# Redesigning a three-helix minibinder against a Nocardia maleylpyruvate isomerase domain

The surface covered by this binder is a shallow, mixed patch where helices meet a short strand and several loops. Polar and acidic side chains (glutamine, histidine, aspartate) lie beside oily ones (phenylalanine, leucine, proline, alanine), so a binder has to satisfy both. The target is the mycothiol-dependent maleylpyruvate isomerase metal-binding domain-containing protein from Nocardia. The binder is a 73-residue minibinder.

Every structure and every verdict below was computed from modelled interfaces, and none was measured in a laboratory.

Target sequence: MEITVLEELSRTWGERVAALTPEQWATPTRLPGWTVQDLVAHMAPDDQVLHFLRGQQVQAPTVTSSSQWLRRFNEPGGPAHTLADDVAAGAQQAAAVGAETLVRYFAEFGPAMIAEFRSAAPDAGLTHPILGTVSFQAIADTTTVEATVHLLDLIDAIGGAPVPPAGLRRTAEILAAVADPVDFIEAATGRSQARVLPVMR

Starting binder sequence: GLSDLSLEELDEYLDFTEDKFSRIGRIWVMAMKSALKSGDEESKKQLKELVKIFENQFGSFIEEELKEFRKKR

Computed backbone of the complex, before any changes:
């Protein structure tokens, strides 16, 4: 499948992580309780991600877009809200492998992850433990959103080069599609003062 | 395999192995723990399917973890 934007983001993450100084690893981020090391660990591809992507494929997955995925995750009472503490704990646990190991994860498993996506049919599906069945397109685009949003968190904490423009554009498209389209359009054009943001946690 | 564990043993295993899974693997563990906690017939059916797919997907890693779990019991 077409994977150019995610590949660029994956390469950007790997390069930025490899260049981090000891002081930068320890820097607090704007995510409460998260250091740069926690943020990097949350984003790091690992062998478990590859085991997931190489899982038994299914036909006709029910979640076929990242906006569908994010809407279901972020609706009131959804997993983004109920699992937030577990995600934070998971990031801290993953950070315990150490900075050198995290650098290797991006260098080794980043390209491997991209290769899995490139070889996959975008409409083929995998089983997700919460969402039922998800397409490779939905997985890739959700990963693109995560990579972009958290790269902005990294830049907020330690500065550096901007997020690749293609990543920003694709992520903005996906996030706009999570909102109700009438509500979003009316707010964006100034015809309504209704609050339609945030659409993602 | 994991299908050979009682529900009580499965609950103990999931607590034991939770910190050894990250990212999507951790979400699998959390989903199985949630289904166990609910305990109704639909949750039991969901749990059986989740365990089957998890074991298939993470097979060799689970086999190693299960040996360690049984050794500590």
């Amino acid at each position: 499948m077409e994977i150019t934007v995610l590949e660029e983001l994956s390469r950007t993450w790997g390069e930025r992580v490899a260049a981090l100084t000891p002081e930068q690893w320890a820097t607090p981020t704007r995510l409460p309780g998260w250091t740069v090391q926690d943020l990097v660990a949350h984003m790091a591809p690992d062998d478990q991600v590859l085991h997931f992507l190489r899982g038994q494929q299914v036909q006709a997955p029910t979640v076929t877009s990242s906006s569908q995925w994010l809407r279901r995750f972020n609706e009131p009472g959804g997993p983004a809200h109920t699992l937030a503490d577990d995600v934070a704990a998971g990031a801290q646990q993953a950070a315990a492998v150490g900075a050198e190991t995290l650098v290797r994860y991006f260098a080794e498993f980043g390209p491997a992850m991209i290769a899995e996506f490139r070889s996959a049919a975008p409409d083929a599906g995998l089983t997700h433990p919460i969402l039922g069945t998800v397409s490779f397109q939905a997985i890739a685009d959700t990963t693109t959103v995560e990579a972009t949003v958290h790269l902005l968190d990294l830049i907020d904490a330690i500065g550096g080069a901007p997020v690749p423009p293609a990543g920003l554009r694709r992520t903005a498209e996906i996030l706009a599609a999570v909102a109700d389209p009438v509500d979003f359009i009316e707010a964006a054009t100034g015809r309504s003062q209704a609050r339609v943001l945030p659409v993602m946690r | 395999g994991l299908s050979d564990l009682s529900l009580e043993e499965l609950d103990e295993y999931l607590d034991f192995t939770e910190d050894k899974f990250s990212r999507i693997g951790r979400i699998w563990v959390m989903a199985m723990k949630s289904a166990l906690k609910s305990g109704d017939e639909e949750s039991k059916k969901q749990l059986k399917e989740l365990v089957k797919i998890f074991e298939n997907q993470f097979g060799s890693f689970i086999e190693e973890e299960l040996k360690e779990f049984r050794k500590k019991r």

In the starting design, the end of binder helix 1, the loop after it and the start of helix 2 faced target residues Asp46, Gln48 and Gln93. In the loop, binder Phe21 lay against target Gln48. Ser22 hydrogen-bonded to Asp46 and, through its backbone, to Gln48. The Arg23 side chain hydrogen-bonded to the target backbone at His42, Met43 and Ala44. Along helix 2, Ile24, Ile27, Trp28 and Ala31 met target Pro129, while Met30 touched Asp86. Helix 3 added Leu50, Ile53, Gln57 and Phe58, which reached Pro129, Thr127, Phe52 and His51. One blemish stood out: binder Glu18 sat near target Asp86, and both are negatively charged.

## Variant 1: F21S and S22Y

F21S and S22Y, both in the loop, were tested together on the starting design, and the pair was inferior by the score. Phe21 had rested on target Gln48, but Ser21 made only slight contact with Gln48 and Gln93. Tyr22 lost the hydrogen bonds that Ser22 had made to Asp46 and Gln48. The likely reason is that serine is too small to replace the phenylalanine ring. The starting design stayed the running best.

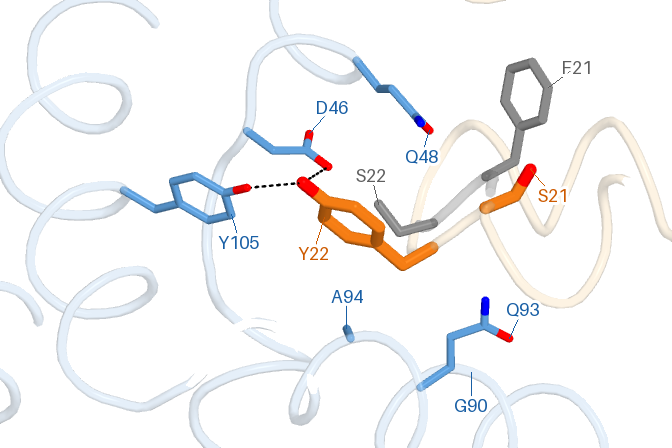
Close-up of S22Y and F21S near target Asp46, Gln48 and Gln93, with the old side chains gray, the new ones orange and the target's residues blue. Throughout, dashed lines are the polar contacts of just the one model drawn; the text goes by what most predictions agree on, which may be fewer bonds.

## Variant 2: F21D and R23K

The next variant joined F21D to R23K, again in the loop, and it was strongly disfavored by the calculation. Arg23 had held the target backbone at His42, Met43 and Ala44 and lain against Met43 and Val49. The model gave no reliable placement for Asp21 or Lys23, so the new contacts cannot be read. One inference is that a charged aspartate poorly replaced the greasy ring over Gln48. The starting design was kept.

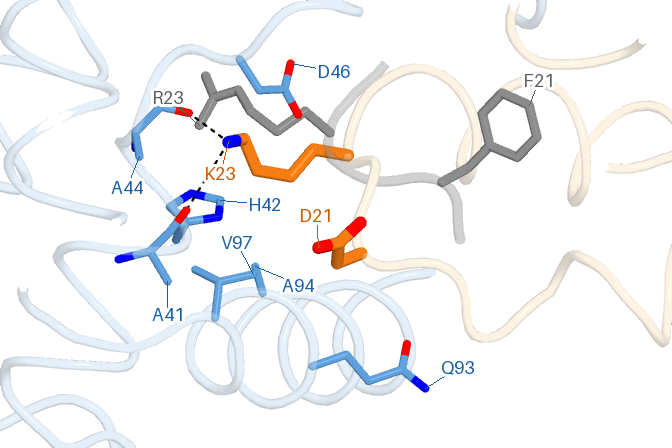
Close-up of R23K and F21D near target His42, Ala44, Asp46 and Gln93.

## Variant 3: K20H, S22T, I27L and M30I

Four mutations were combined here: K20H at the end of helix 1, S22T in the loop, and I27L and M30I in helix 2. The set was predicted to improve binding. His20 kept the backbone hydrogen bond to target Gln48, and Ile30 still touched Asp86. Thr22 kept its bonds to Asp46 and Gln48 and added one from its side chain to Gln48, plausibly because threonine retains serine's hydroxyl. Leu27 met Pro129 and Ile130 more loosely than Ile27 had. Elsewhere, binder Ser60 gained a hydrogen bond to His51, while Arg26 lost one to the backbone of Asp86. No single mutation can be credited. All four were carried forward in the new running best.

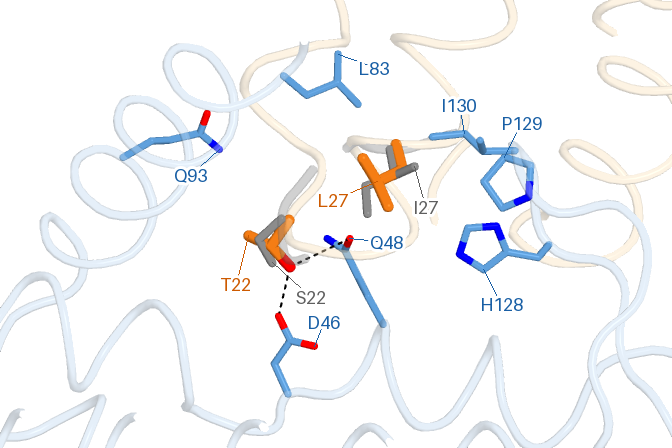
Close-up of S22T and I27L near target Asp46, Gln48, Pro129 and Ile130.

## Variant 4: R23W, L27T, W28M and F61N

R23W, L27T, W28M and F61N altered the loop, helix 2 and helix 3 at once, and together they were predicted to diminish binding severely. In the running best, Arg23 bonded to the target backbone, Trp28 covered Thr127 and Pro129, and Phe61 lay against Asp47, Gln48 and His51. None of the four replacements could be placed with confidence. Tryptophan has no positive charge, which may be part of the reason, but the mutations cannot be separated. The running best was unchanged.

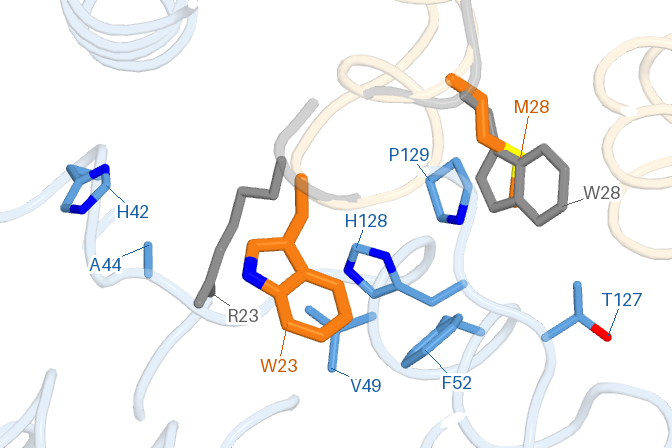
Close-up of R23W and W28M near target His42, Ala44, Thr127 and Pro129.

## Variant 5: I24L and L27F

I24L and L27F, both in helix 2, made a variant far inferior by the score. Phe27 actually gained contacts, reaching target Phe73, Leu83, Val87 and Ile130. Leu24 kept Phe52 and His128 but lost Pro129, and binder Ala31 lost Pro129 too. Thr22 also gave up its side-chain bond to Gln48. Perhaps the larger phenylalanine ring disturbed its neighbors, though the contacts alone do not explain so large a drop. Neither mutation was kept.

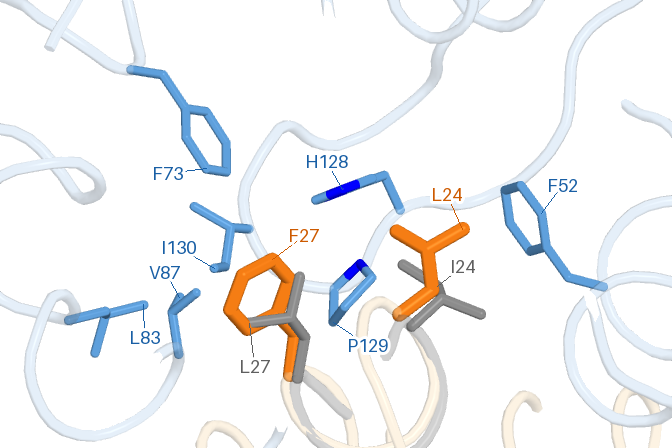
Close-up of L27F and I24L near target Phe52, Phe73, Leu83, Pro129 and Ile130.

## Variant 6: E18Q and F21D

E18Q in helix 1 was paired with F21D in the loop, and the calculation strongly disfavored the result. Gln18 removed the like charge near target Asp86 and gained a backbone hydrogen bond to Gln93. Asp21, however, only grazed Gln93 and no longer met Gln48, while His20 and Thr22 both lost their backbone bonds to Gln48. A plausible inference is that small, charged aspartate could not supply the surface of a phenylalanine ring. The running best stood.

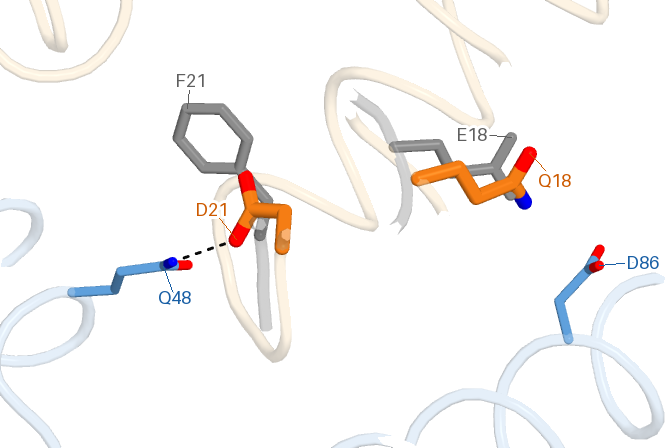
Close-up of E18Q and F21D near target Gln48 and Asp86.

## Variant 7: F21Q, G25H, R26N and I53Q

This variant carried F21Q in the loop, G25H and R26N in helix 2, and I53Q in helix 3. It was predicted to be very harmful. Before the change, Arg26 lay against target Gly90 and hydrogen-bonded to Gln93, and Ile53 rested on Thr127. No replacement had a dependable position in the model. Several nonpolar or long side chains became polar or shorter ones, which may have weakened the interface, but the blame cannot be divided. All four were dropped.

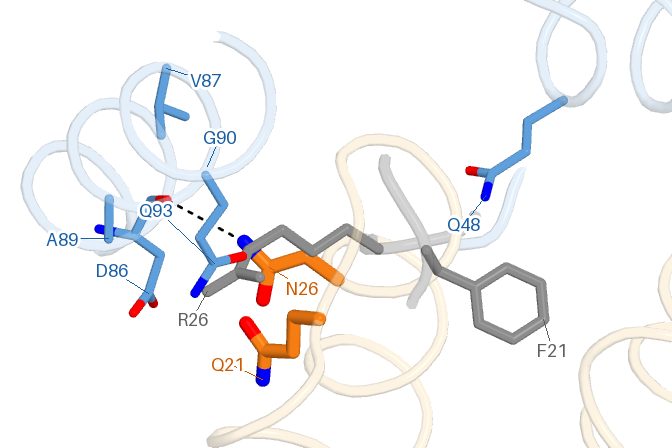
Close-up of R26N and F21Q near target Gln48, Asp86, Gly90 and Gln93.

## Variant 8: H20E, F21L, L27M and F61W

H20E, F21L, L27M and F61W were introduced together and were predicted to impair binding badly. Glu20 preserved the backbone bond to target Gln48, and Met27 reached Phe73 and Ile130. Leu21 gained a backbone bond to Gln93 but lost its touch on Gln48. Trp61 had no stable contact with the target, whereas Phe61 had met Asp47, Gln48 and His51. Tryptophan may simply have been too large for that spot. The running best remained in place.

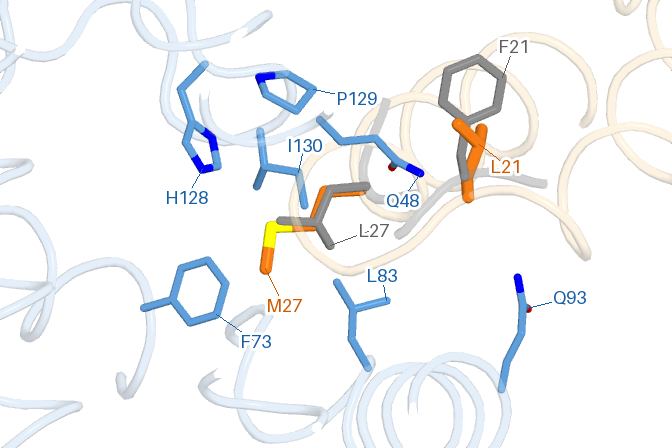
Close-up of L27M and F21L near target Gln48, Phe73, Gln93 and Ile130.

## Variant 9: Q57F and F61L

Two helix 3 mutations, Q57F and F61L, formed a variant that was superior by the score. Gln57 had made only light contact with target His51, Phe52, Gly55 and Thr127, whereas Phe57 sat firmly against Phe52, Gly55 and Leu126. An aromatic, nonpolar ring plausibly suits the oily side chains there. Leu61 kept Gln48 but gave up Asp47 and His51, and binder Ser60 lost its bond to His51. The two effects were not isolated. Both mutations joined the running best.

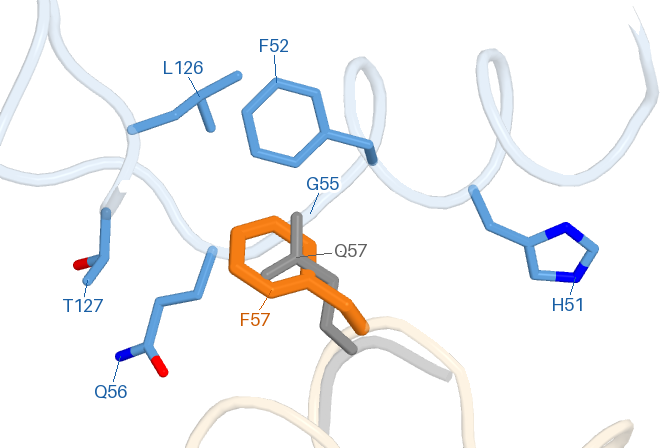
Close-up of Q57F near target Phe52, Gly55, Leu126 and Thr127.

## Variant 10: N56R and L61Q

N56R and L61Q, also in helix 3, were strongly disfavored by the calculation. Arg56 kept Asn56's hydrogen bond to target Gln56 and even added contact with it. Gln61 touched Gln48 only faintly, Thr22 lost its side-chain bond to Gln48, and Phe57 came away from Leu126. Polar glutamine may have been a poor substitute for leucine, but those losses look modest beside the size of the drop. Phe57 and Leu61 stayed in the running best, along with Asn56.

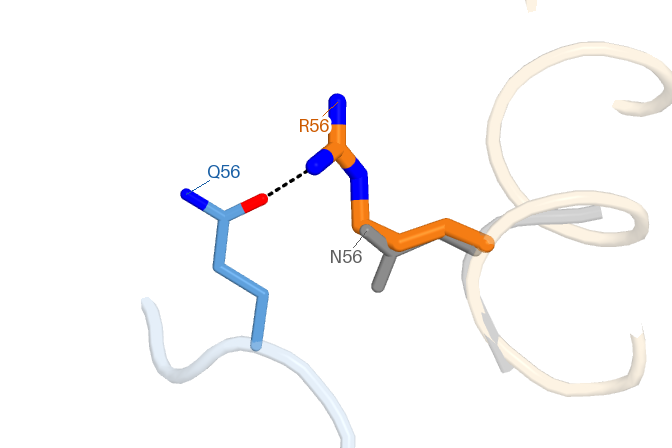
Close-up of N56R near target Gln56.

## Variant 11: D19E and I30V

D19E in helix 1 and I30V in helix 2 were both conservative mutations, and their variant was predicted to diminish binding. Glu19 met target Gln93 more weakly than Asp19 had. Val30 still touched Asp86. Thr22 gained Gln93 and Ala94, and Arg23 gained Met43, so the contacts do not account for the decline. The running best was retained.

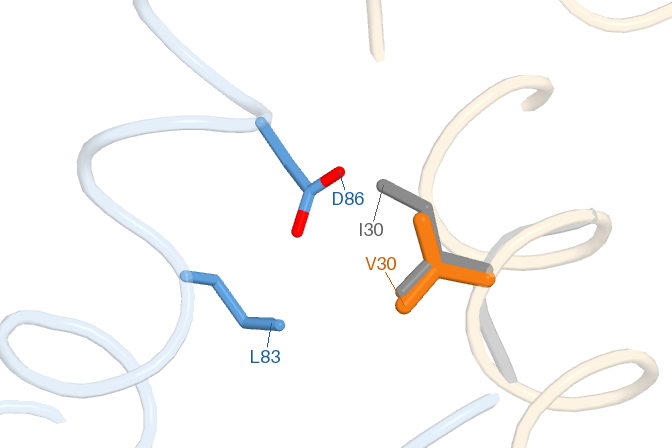
Close-up of I30V near target Leu83 and Asp86.

## Variant 12: W28S and I53L

W28S in helix 2 accompanied I53L in helix 3, and the variant was far inferior by the score. Trp28 had covered target Thr127 and Pro129, and Ile53 had rested on Thr127. The model could not settle the position of either new side chain. The simplest inference is that small, polar serine could not fill in for tryptophan's ring, though I53L may have contributed. Neither was carried forward.

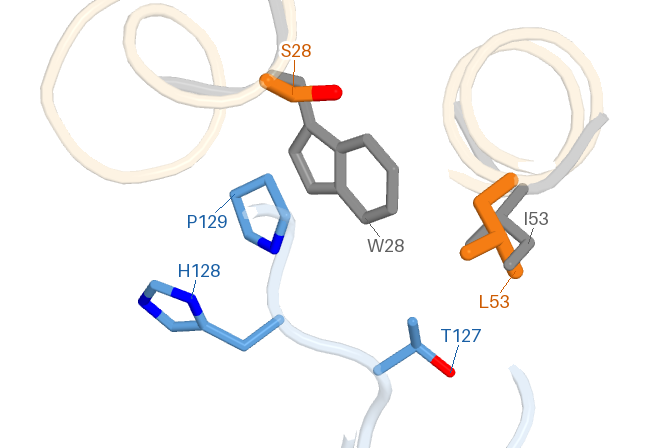
Close-up of I53L and W28S near target Thr127, His128 and Pro129, with the variant laid onto the earlier design's pose.

## Variant 13: R23T and I24M

R23T and I24M changed neighbors at the junction of loop and helix 2, and they were predicted to be harmful. Thr23 barely reached target His42, losing the side-chain bonds to the backbone of Met43 and Ala44 and the contact with Val49. Met24 kept Phe52 but lost His128 and Pro129. Threonine is shorter than arginine and uncharged, which probably explains the lost grip at position 23. Arg26 gained a bond to the backbone of Asp86, without rescuing the variant. Arg23 and Ile24 were kept.

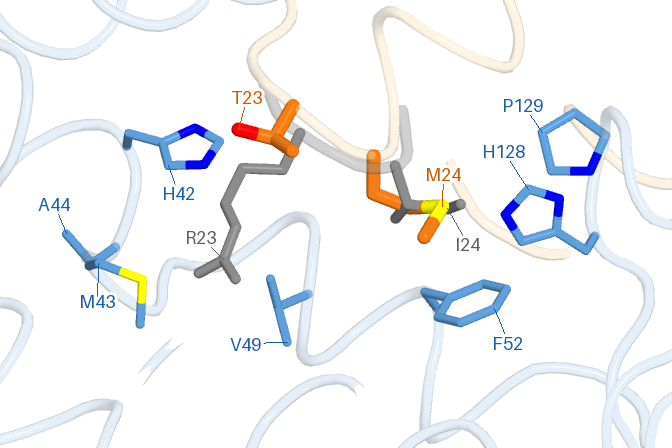
Close-up of I24M and R23T near target Met43, Ala44, Phe52 and Pro129.

## Variant 14: T22H and F57W

With T22H in the loop and F57W in helix 3, binding was predicted to fall sharply. His22 kept the backbone bond to target Gln48 and touched Gln93 and Ala94, but the side-chain bonds to Asp46 and Gln48 were gone. Trp57 still met Phe52 and Gly55, exchanging Leu126 for Thr127. Loss of threonine's small hydroxyl is a reasonable suspect, yet the larger ring at 57 cannot be cleared. The running best did not change.

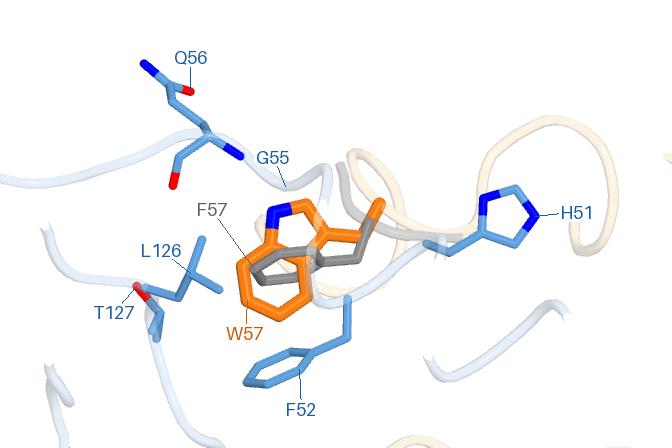
Close-up of F57W near target Phe52, Gly55, Leu126 and Thr127.

## Variant 15: F21W and W28F

F21W in the loop and W28F in helix 2 together were favored by the calculation. Trp21 pressed firmly on target Gln48, which Phe21 had only brushed in the running best, perhaps because its aromatic surface is larger. Phe28 held Pro129 but released Thr127, while binder Phe57 picked up Thr127. The gain belongs to the pair, since neither mutation was tried alone. Both entered the new running best.

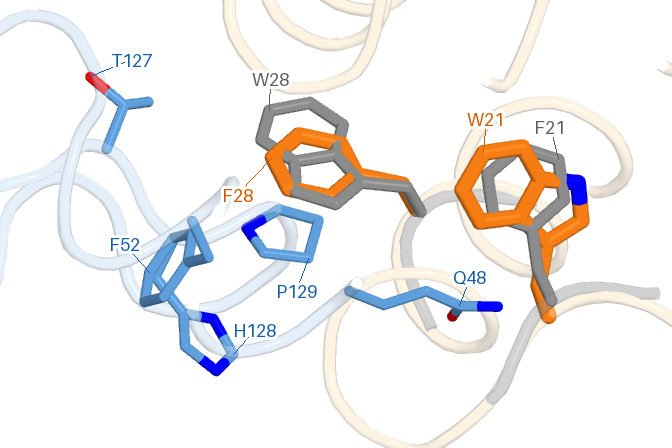
Close-up of W28F and F21W near target Gln48, Thr127 and Pro129.

## Variant 16: E18I and F58Y

E18I in helix 1 and F58Y in helix 3 were predicted to be harmless, leaving the score about level. Ile18 ended the charge clash with target Asp86 but found no lasting contact of its own. Tyr58 kept Gln48, His51 and Phe52, as expected of a similar aromatic ring. Arg23 gained a salt bridge with Asp46, while Leu50 lost Pro129. Without an improvement, the running best was kept.

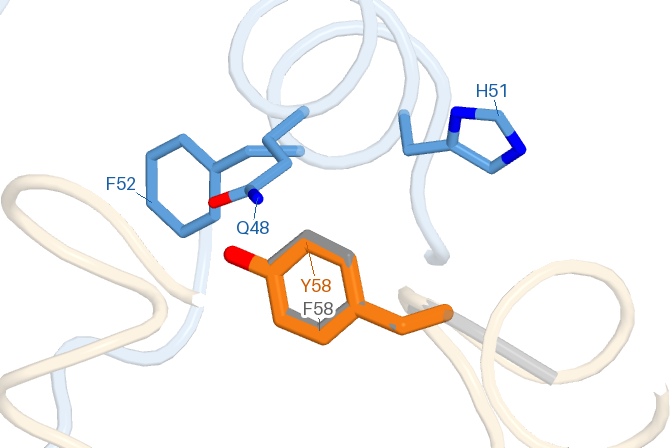
Close-up of F58Y near target Gln48, His51 and Phe52.

## Variant 17: D19P and A31E

D19P in helix 1 and A31E in helix 2 were likewise predicted to be neutral as a pair. Pro19 met target Gln93 only weakly. Glu31 settled on Ile130, where Ala31 had lightly touched Pro129. New hydrogen bonds ran from Arg26 to Gln93 and from Ser60 to His51, yet the contacts do not show why these brought no gain. Asp19 and Ala31 remained.

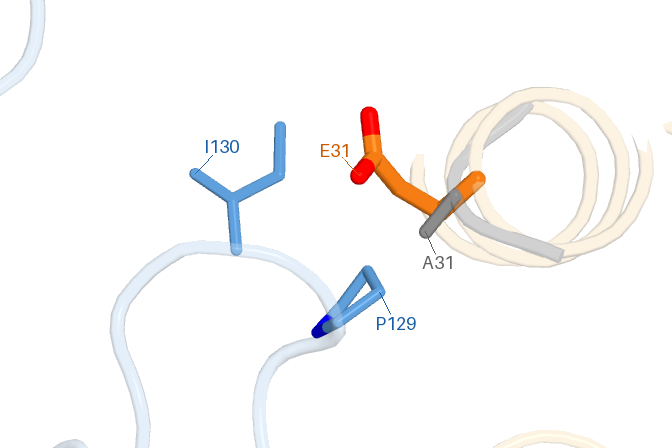
Close-up of A31E near target Pro129 and Ile130.

## Variant 18: F28Q and A31S

F28Q and A31S, both in helix 2, made a variant far inferior by the score. Phe28 had lain against target Pro129, with Ala31 close by. Neither Gln28 nor Ser31 could be positioned confidently. Glutamine is polar and lacks an aromatic ring, a likely handicap beside proline, although A31S was not tested separately. Neither mutation was adopted.

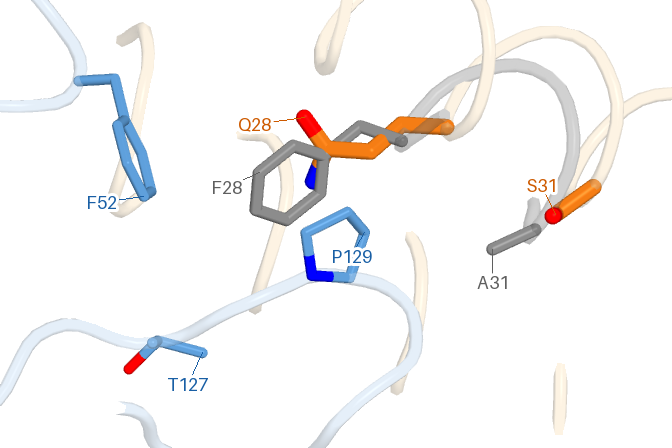
Close-up of F28Q and A31S near target Phe52, Thr127 and Pro129.

## The overall best design

The overall best was the design from variant 15. It carried K20H, F21W, S22T, I27L, W28F, M30I, Q57F and F61L, and it was far superior by the score to the starting binder.

Final binder sequence: GLSDLSLEELDEYLDFTEDHWTRIGRLFVIAMKSALKSGDEESKKQLKELVKIFENFFGSLIEEELKEFRKKR

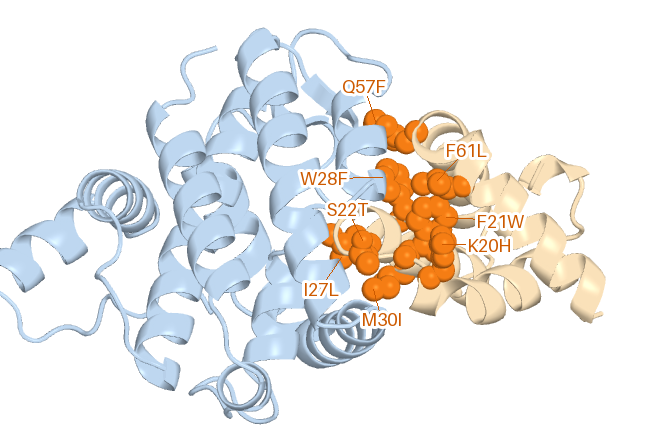
The whole final complex, with the target pale blue, the binder pale orange and the side chains that differ from the start shown as orange spheres.

## What this target wants from a binder

The predictions favored a large aromatic side chain at binder position 21, over target Gln48. Tryptophan appeared in the best design, while serine, aspartate, glutamine and leucine all came in losing variants. Position 22 favored a small hydroxyl side chain that can bond to Asp46 and Gln48; tyrosine and histidine lost those side-chain bonds. Arginine was favored at 23, where it held the target backbone near Met43. Lysine, tryptophan and threonine all fared worse there, though always beside another mutation.

On helix 2, isoleucine at 24 and an aromatic ring at 28 suited the area around Phe52 and Pro129. Methionine, serine and glutamine at 28 all belonged to far weaker variants. Leucine at 27 was the safest choice seen, since threonine, phenylalanine and methionine came with large losses.

On helix 3, phenylalanine was favored at 57, against Phe52, Gly55 and Leu126, and an aromatic ring at 58. Leucine worked at 61, where asparagine, glutamine and tryptophan accompanied steep declines. Isoleucine at 53 is best left alone on this evidence.

The things to avoid are polar or shrunken side chains where the binder meets Gln48 or Pro129, and the loss of Arg23. Extra contacts are not a goal in themselves, as several variants gained some and still scored worse. Relieving the charge clash at 18 brought no predicted benefit in either pair that tried it. Most mutations were tested in company, so these preferences are best treated as hypotheses for single-mutation tests and for experiment.